Interviewer: The target is a bacterial integron cassette protein: MKSKKNGKNTLKVEVQNISRHGFWLFVKDKEYFLTFKQFPWFKEAKVSEIQNVQLNHEHHINWPSLDIDLELEALEKPEKYPMFYK

The starting nanobody, numbered sequentially along its chain, is: EVQLLESGGGLVQPGGSLRLSCAASGRTSDIILIGWFRQAPGKGREFVATILRRGGRAYYGDSVKGRFTISRDNSKNTAYLQMNSLRAEDTAVYYCAAARSNSYGPDSPLQYDYWGQGTQVTVSS

Computed backbone of the complex, before any changes:
Amino acid sequence: MKSKKNGKNTLKVEVQNISRHGFWLFVKDKEYFLTFKQFPWFKEAKVSEIQNVQLNHEHHINWPSLDIDLELEALEKPEKYPMFYK
Amino acid sequence: EVQLLESGGGLVQPGGSLRLSCAASGRTSDIILIGWFRQAPGKGREFVATILRRGGRAYYGDSVKGRFTISRDNSKNTAYLQMNSLRAEDTAVYYCAAARSNSYGPDSPLQYDYWGQGTQVTVSS
Repeated sequence: MKSKKNGKNTLKVEVQNISRHGFWLFVKDKEYFLTFKQFPWFKEAKVSEIQNVQLNHEHHINWPSLDIDLELEALEKPEKYPMFYK
Repeated sequence: EVQLLESGGGLVQPGGSLRLSCAASGRTSDIILIGWFRQAPGKGREFVATILRRGGRAYYGDSVKGRFTISRDNSKNTAYLQMNSLRAEDTAVYYCAAARSNSYGPDSPLQYDYWGQGTQVTVSS
């Protein structure tokens, strides 16, 4: 059994390393850290729901179990899409 | 195209209750949020509450937490706002709002793509 992968990810989008502060999101060849403060739409979401993610039309990231649909631009230019709540 | 129709507003005494309804019609299959904002005379639009279609996940403005409850009936494409322990400062026009995506925070008017005409709630002794 290999101790690590070849470094290629065949999924177009994937969630990893979910913690109490947020999670990592890989979109094609880029990675983003989404904090629960910046993205309050994940309030009370279960790990399995956060992991159930798909990429639509090359620029919409969708969590069908959570009814969350983020534009990729919101990850690249978070100042243009302020989502803080409270 | 989505149309939102509010109902249930009216005059109520302090400490009383009202239940608002927002019925969505048209192309509603991809609406993920229905919520409420309010606007008192001379003031800006204030976030009240919003609810996602799945899981009953809801967000509340600080001034209404513990007093108001938002819910929805997906089979009727309708959201409800149960307003309890009403106060004079709750007097406002209440607007239903809906969205298809998560571009801004739940409390931002920019988040919402569709708006109703509003229903008046007046709390007066």

Designer: All structures and binding effects here are computational predictions, with no experimental measurement behind them.

Interviewer: The first step combines p.Leu33Tyr in the binder's CDR1 with p.Arg54His and p.Tyr59Phe in CDR2. What do the old residues touch?

Designer: On the target, Leu33 rests against Trp41, Arg54 forms a salt bridge with Asp67, and Tyr59 hydrogen-bonds to the backbone of Pro40 and Trp41. The variant ranks lower than the starting design, which remains the incumbent, our best so far. No reliable pose emerges, and the three swaps cannot be judged separately.

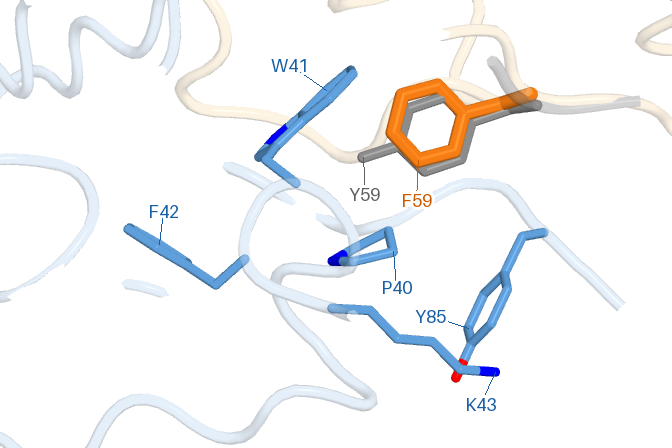
The p.Tyr59Phe swap near target Pro40, Trp41 and Lys43, with the old side chain gray, the new one orange and target residues blue. These views use one predicted model apiece and draw its polar contacts as dashes; the text goes by what most predictions agree on, which may be fewer bonds.

Interviewer: What about p.Asn102His in CDR3?

Designer: Asn102 lies against target Trp41 and Ile68 and pairs its backbone with that of Asp69, on a strand. Predicted affinity decreases, so Asn stays. The placement becomes too uncertain to show why histidine fares worse in this background.

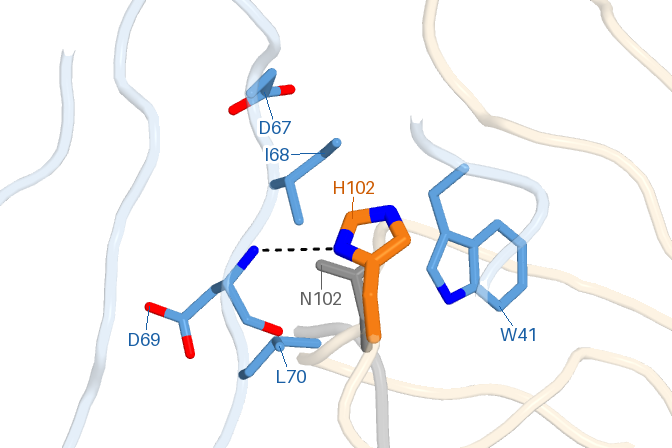
The p.Asn102His swap beside target Trp41, Ile68 and Asp69.

Interviewer: And p.Asn102Asp with p.Tyr104Asn?

Designer: Alongside Asn102, the binder's Tyr104 covers target Tyr81 and Pro82 and makes a backbone hydrogen bond to Trp41. The pair ranks far lower and is dropped. There is no dependable pose, but a negative charge near Asp69 and the loss of an aromatic ring are both plausible costs.

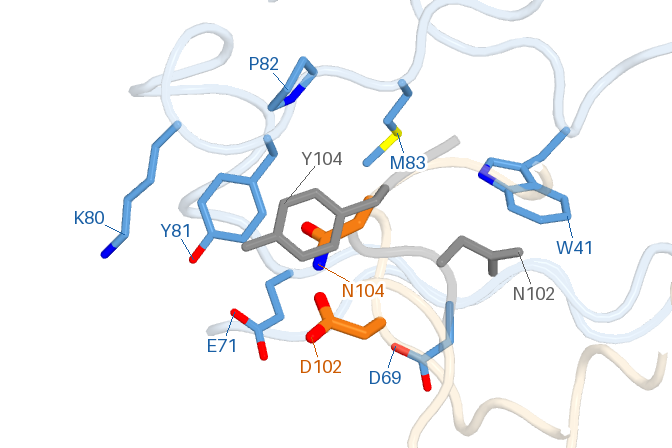
The p.Asn102Asp and p.Tyr104Asn swaps, overlaid on the earlier pose near target Trp41, Asp69 and Tyr81.

Interviewer: How does p.Tyr59Gln fare?

Designer: Besides its hydrogen bonds, Tyr59 nestles against target Pro40, Trp41, Lys43 and Tyr85. The swap is predicted to be strongly deleterious, and Tyr stays. The binder has no clear placement; presumably a flexible amide cannot replace a broad ring that also holds a hydroxyl in position.

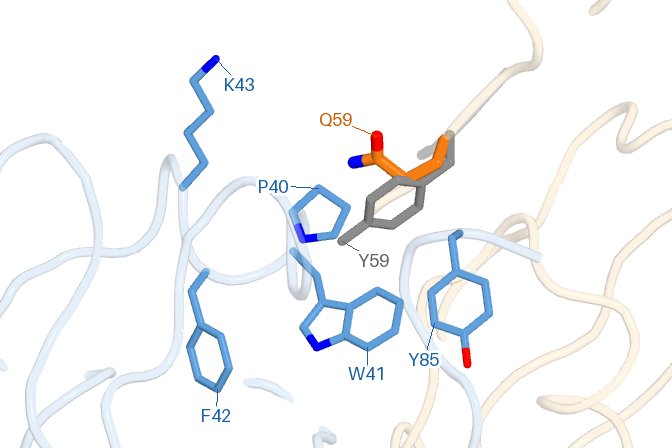
The p.Tyr59Gln swap near target Pro40, Trp41, Lys43 and Tyr85.

Interviewer: What happens with p.Tyr104Phe?

Designer: This removes only the hydroxyl from the ring lying on target Tyr81 and Pro82. It is predicted to be neutral, leaving the incumbent in place. Phenylalanine makes the same contacts, including the backbone bond to Trp41, so the hydroxyl seems dispensable.

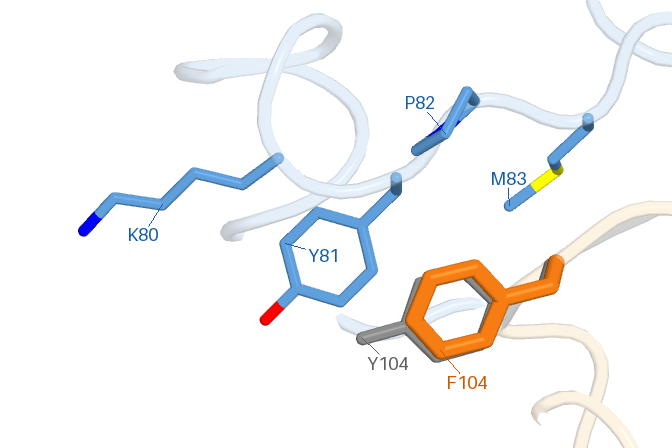
The p.Tyr104Phe swap against target Tyr81 and Pro82.

Interviewer: Next come p.Arg54Lys and p.Ser103Asn.

Designer: Arg54 has its salt bridge to target Asp67 and a hydrogen bond to the Pro64 backbone, while Ser103 in CDR3 touches Tyr81. Predicted affinity increases, and this becomes the incumbent. Lys54 gives up the salt bridge but keeps the Pro64 bond. Asn103 hydrogen-bonds to the Glu71 backbone and fits against Glu71, Ala74 and Tyr81, and binder Asn102 adds a backbone bond to Trp41. Asparagine's longer reach may explain the gain, though the swaps arrive together.

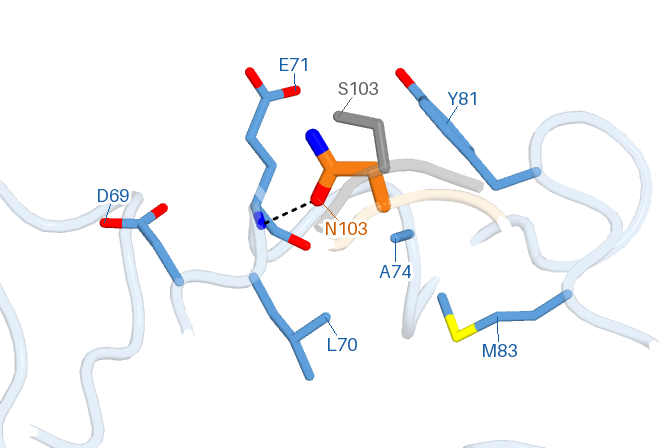
The p.Ser103Asn swap among target Glu71, Ala74 and Tyr81.

Interviewer: What of p.Leu52Asp in CDR2, with p.Arg100Pro and p.Asp107Thr in CDR3?

Designer: Leu52 leans on target Trp41, Arg100 only grazes Asp69, and Asp107 meets Tyr85. This set ranks far lower and is discarded, with no trustworthy pose. A carboxylate beside tryptophan could be costly to bury, or proline could distort the loop.

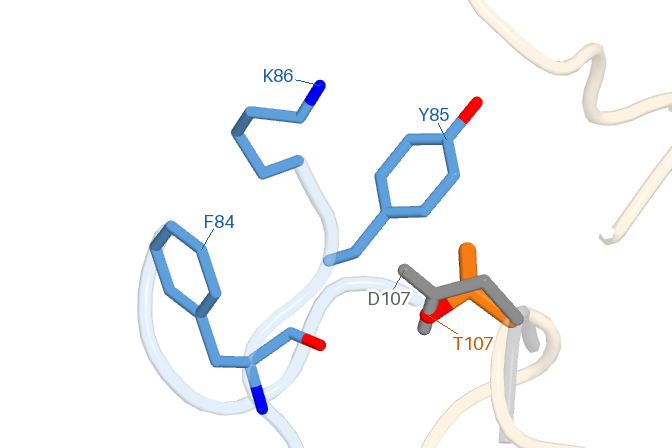
The p.Asp107Thr swap, overlaid on the earlier pose near target Phe84, Tyr85 and Lys86.

Interviewer: And p.Asn103His?

Designer: Asn103 bonds to the target's Glu71 backbone and touches Ala74 and Tyr81. Histidine ranks lower, so Asn is retained. The ring still meets Glu71 and Tyr81, but the hydrogen bond and Ala74 contact disappear. New bonds from binder Arg53 and Asn102 to Asp67 apparently do not compensate.

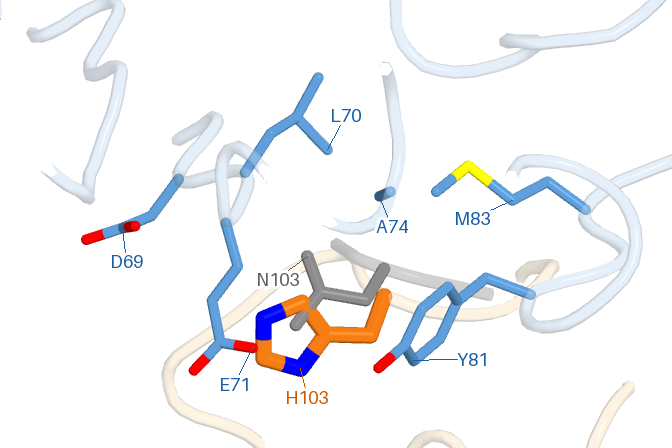
The p.Asn103His swap near target Glu71, Ala74 and Tyr81.

Interviewer: How about p.Arg57Ile in CDR2?

Designer: In the incumbent, Arg57 hydrogen-bonds to the backbone of target Trp41 and Lys43. The swap is predicted to be deleterious and is left behind. Isoleucine merely brushes Lys43, and its hydrocarbon side chain cannot donate hydrogen bonds, which probably accounts for the drop.

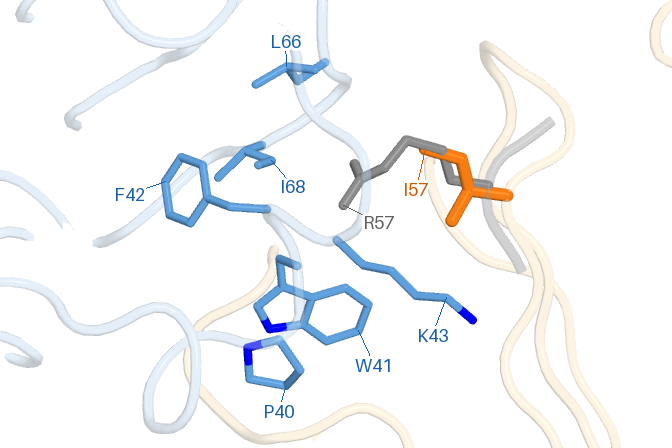
The p.Arg57Ile swap near target Trp41, Lys43 and Leu66.

Interviewer: Now take p.Tyr104Glu, p.Gly105Asn and p.Asp107Tyr, all in CDR3.

Designer: Tyr104 covers target Tyr81 and Pro82, Gly105 makes only glancing contacts, and Asp107 sits against Tyr85. Predicted affinity decreases, and the incumbent stands. Glu104 finds a salt bridge with Lys80 and Asn105 reaches Pro40, but the old packing at 104 and 107 goes. Binder Leu52 and Tyr59 lose contacts too. An exposed charge pair may be poor payment for that much packing.

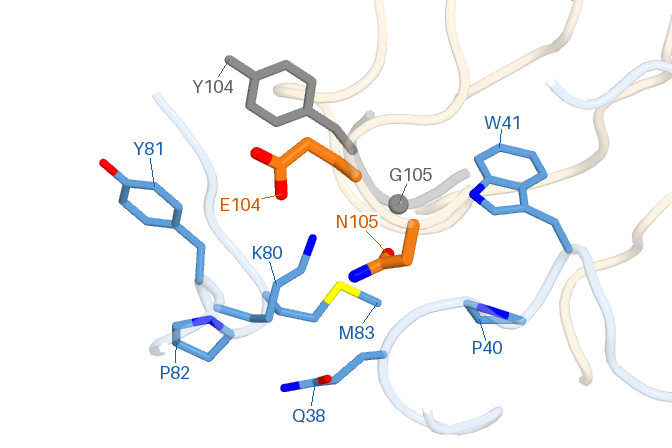
The p.Tyr104Glu and p.Gly105Asn swaps near target Pro40, Lys80, Tyr81 and Pro82.

Interviewer: What does p.Ile32Arg do in CDR1?

Designer: Ile32 is a nonpolar residue resting on the target's acidic Asp67. With arginine the design ranks higher and takes over as incumbent. Arg32 forms a salt bridge with Asp67 and also lies against Asp69. Matching that strand's charge likely outweighs two losses elsewhere: binder Leu52's packing on Trp41 and Tyr59's bond to Pro40.

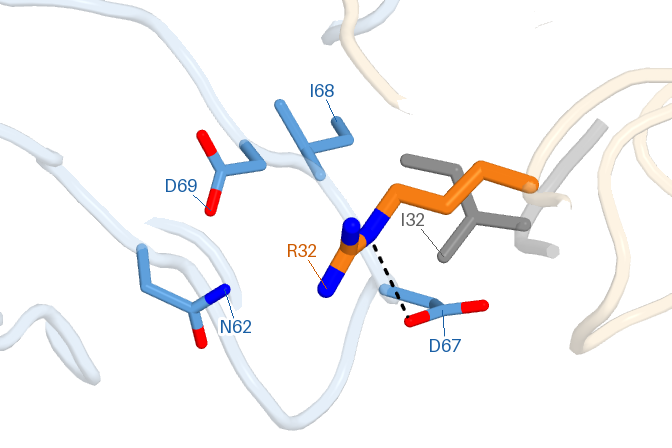
The p.Ile32Arg swap beside target Asp67 and Asp69.

Interviewer: Then p.Leu52Met, p.Arg57Asn and p.Asn102His together?

Designer: Leu52 now hardly reaches the target, Arg57 bonds to the Lys43 backbone and touches Leu66, and Asn102 links Trp41 with Ile68 and Asp69. The combination is predicted to be beneficial, and all three carry forward. Met52 settles against Trp41 and Ile68, Asn57 keeps the Lys43 bond, and His102 preserves asparagine's contacts. Binder Tyr59 regains its Pro40 bond, and Lys54 picks up Ser65.

Interviewer: Yet p.Asn102His alone ranks lower in the starting design.

Designer: Yes, so either its effect depends on the surroundings or the other swaps offset it. Flexible methionine filling a nonpolar gap is a reasonable explanation for the gain, but nothing isolates it.

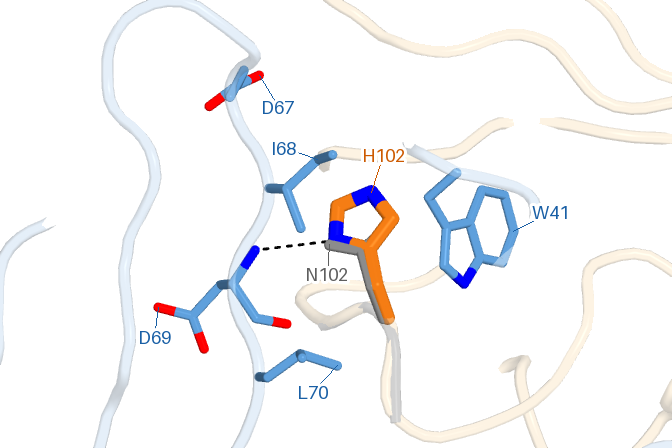
The p.Asn102His swap near target Trp41, Ile68 and Asp69.

Interviewer: What about p.Gln111Leu in CDR3?

Designer: Gln111 sets a polar side chain against target Trp41. Predicted affinity increases, making this the incumbent. Leucine touches the same residue, and its nonpolar surface probably suits the indole ring better. The gain comes even though binder Tyr104 loses its backbone bond to Trp41.

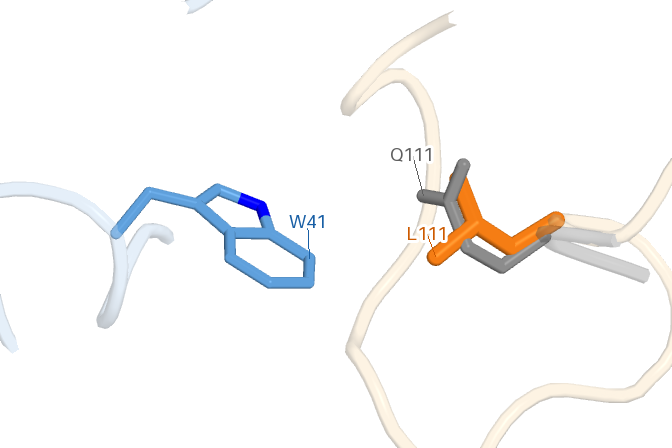
The p.Gln111Leu swap against target Trp41.

Interviewer: And p.Tyr59Ile, p.Tyr104Gly and p.Leu111Asn?

Designer: Tyr59 and Leu111 both contact target Trp41, Tyr59 also bonds to Pro40, and Tyr104 covers Tyr81 and Pro82. The variant ranks far lower and is set aside. The binder shifts position. Ile59 still packs but loses the hydrogen bond, Gly104 scarcely touches anything, and Asn111 leaves Trp41 for the Pro82 backbone. Shedding so much nonpolar surface at once is the likely problem.

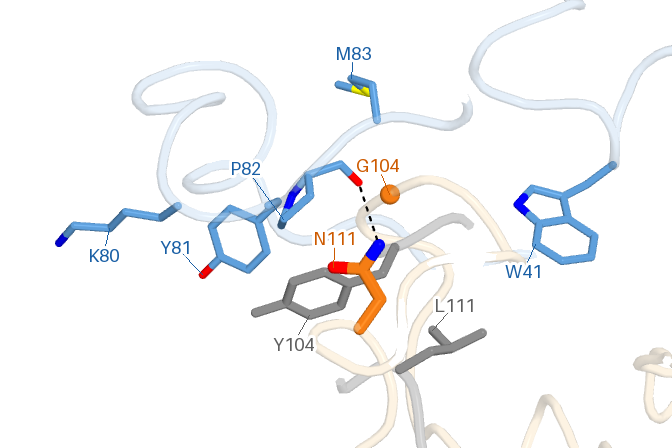
The p.Tyr104Gly and p.Leu111Asn swaps near target Trp41, Tyr81 and Pro82.

Interviewer: How does p.Tyr59Asp do on its own?

Designer: Tyr59 lies on target Pro40 and Trp41 and bonds to the Pro40 backbone. Predicted affinity decreases sharply, so Tyr remains. No convincing pose is found. As with glutamine, losing the ring probably hurts, and aspartate adds a charge beside nonpolar rings.

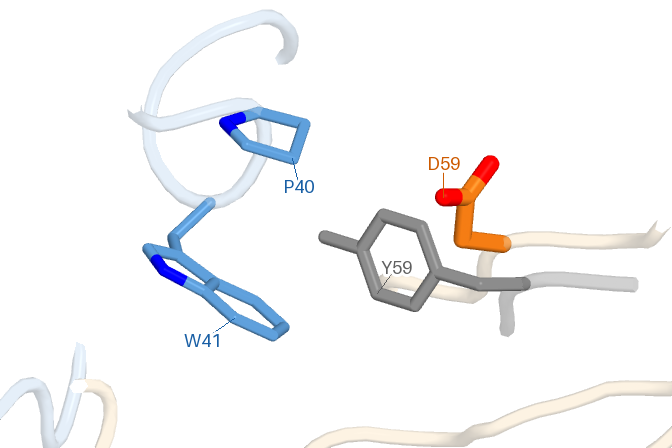
The p.Tyr59Asp swap beside target Pro40 and Trp41.

Interviewer: What happens with p.Arg53Lys in CDR2, plus p.Ser101Arg and p.Gly105Asp in CDR3?

Designer: Arg53 forms a salt bridge with target Asp67, Ser101 skims Asp69, and Gly105 sits loosely by Trp41, Pro82 and Met83. Together the swaps are predicted to be strongly deleterious, and none is kept. Without a credible pose the cause is unclear, though aspartate may be crowded where glycine fits.

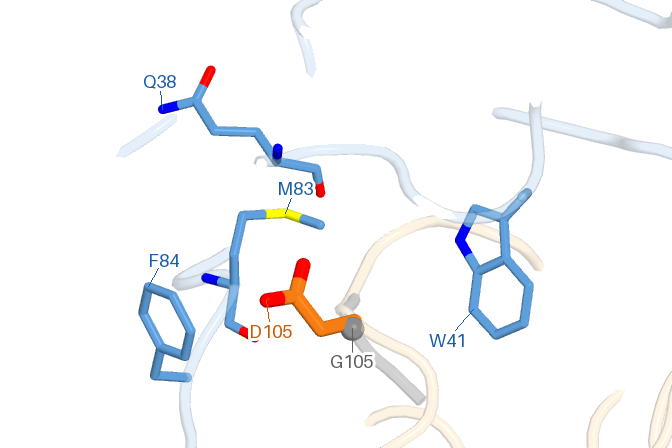
The p.Gly105Asp swap, overlaid on the earlier pose near target Trp41, Met83 and Phe84.

Interviewer: And p.Asn103Ala?

Designer: Asn103 still holds the target's Glu71 backbone and touches Ala74 and Tyr81. Alanine ranks far lower, so the incumbent is unchanged. It makes only faint contacts and the pose moves, costing binder Tyr59 its Pro40 bond and Tyr104 its Pro82 contact. Taken with the histidine result, this suggests that asparagine's size and hydrogen bond help anchor the loop.

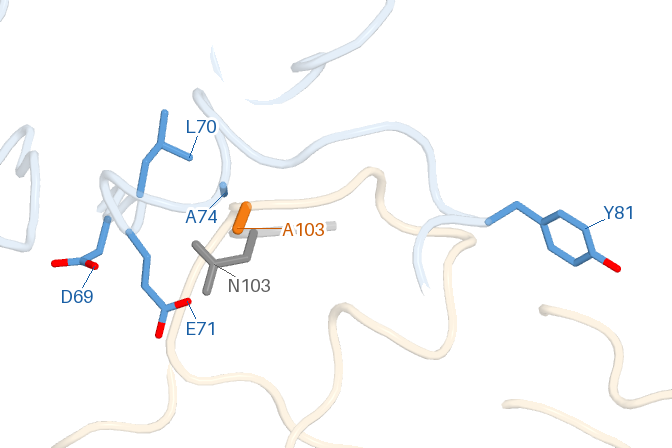
The p.Asn103Ala swap near target Glu71, Ala74 and Tyr81.

Interviewer: What about p.Ile34Met in CDR1?

Designer: Ile34 has no consistent contact with the target. The design ranks about the same, and Ile stays. Methionine makes no lasting contact either, which fits a position away from the interface.

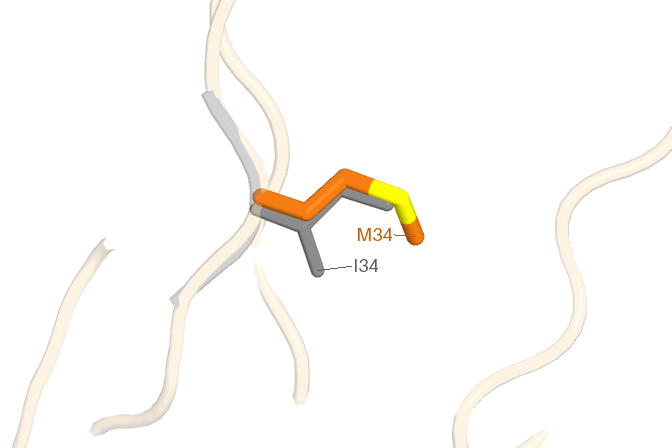
The p.Ile34Met swap, with no target residue close enough to draw.

Interviewer: How do p.Met52Trp, p.Ser101His and p.Tyr104Met fare?

Designer: Met52 fits against target Trp41 and Ile68, Ser101 is just within reach of Asp69, and Tyr104 spans Tyr81 and Pro82. Predicted affinity decreases greatly, and the incumbent holds. Trp52 keeps both partners, His101 bonds to Asp69, and Met104 loses Pro82 but makes a backbone bond to Trp41. With other contacts gained too, the interface does not readily explain so large a drop.

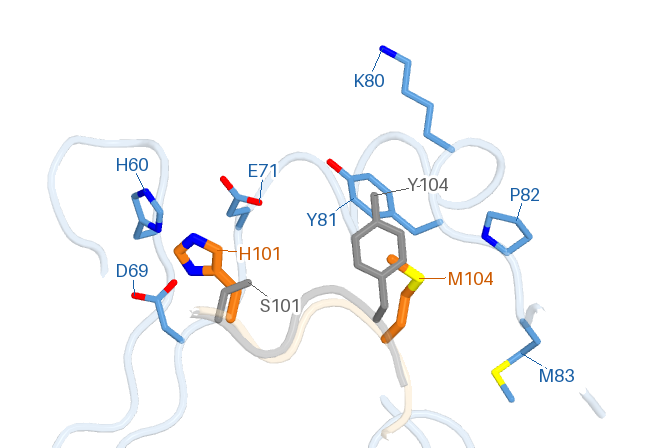
The p.Tyr104Met and p.Ser101His swaps near target Asp69, Glu71, Tyr81 and Pro82.

Interviewer: Which design is best overall?

Designer: The one carrying p.Ile32Arg, p.Leu52Met, p.Arg54Lys, p.Arg57Asn, p.Asn102His, p.Ser103Asn and p.Gln111Leu. It ranks far higher than the start, with a confidently predicted interface.

Its sequence is: EVQLLESGGGLVQPGGSLRLSCAASGRTSDIRLIGWFRQAPGKGREFVATIMRKGGNAYYGDSVKGRFTISRDNSKNTAYLQMNSLRAEDTAVYYCAAARSHNYGPDSPLLYDYWGQGTQVTVSS

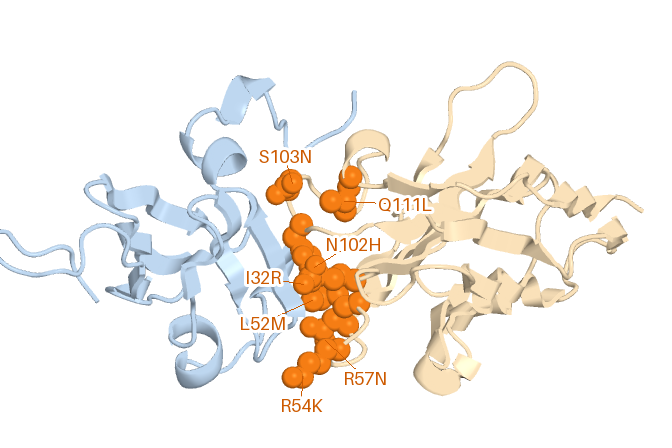
The final complex, with the target pale blue, the binder pale orange and side chains that differ from the start as orange spheres.

Interviewer: So what does this target want from a binder?

Designer: The predictions favor largely nonpolar packing around target Trp41, supplied by binder Leu33, Met52, Pro106 and Leu111, with Tyr59 offering both a ring and a hydrogen bond to Pro40. They favor positive charge facing target Asp67 and Asp69, from Arg32 and Arg53, with Lys54 nearby.

In CDR3, they favor backbone pairing between position 102 and target Asp69, asparagine at 103 to reach the Glu71 backbone, and an aromatic ring at 104, tyrosine or phenylalanine, over Tyr81 and Pro82. They disfavor glutamine or aspartate at 59, alanine or histidine at 103, and isoleucine at 57, where a hydrogen-bond donor seems useful. Acidic swaps near Trp41 and removal of the ring at 104 also look risky, though that evidence comes mostly from combined swaps.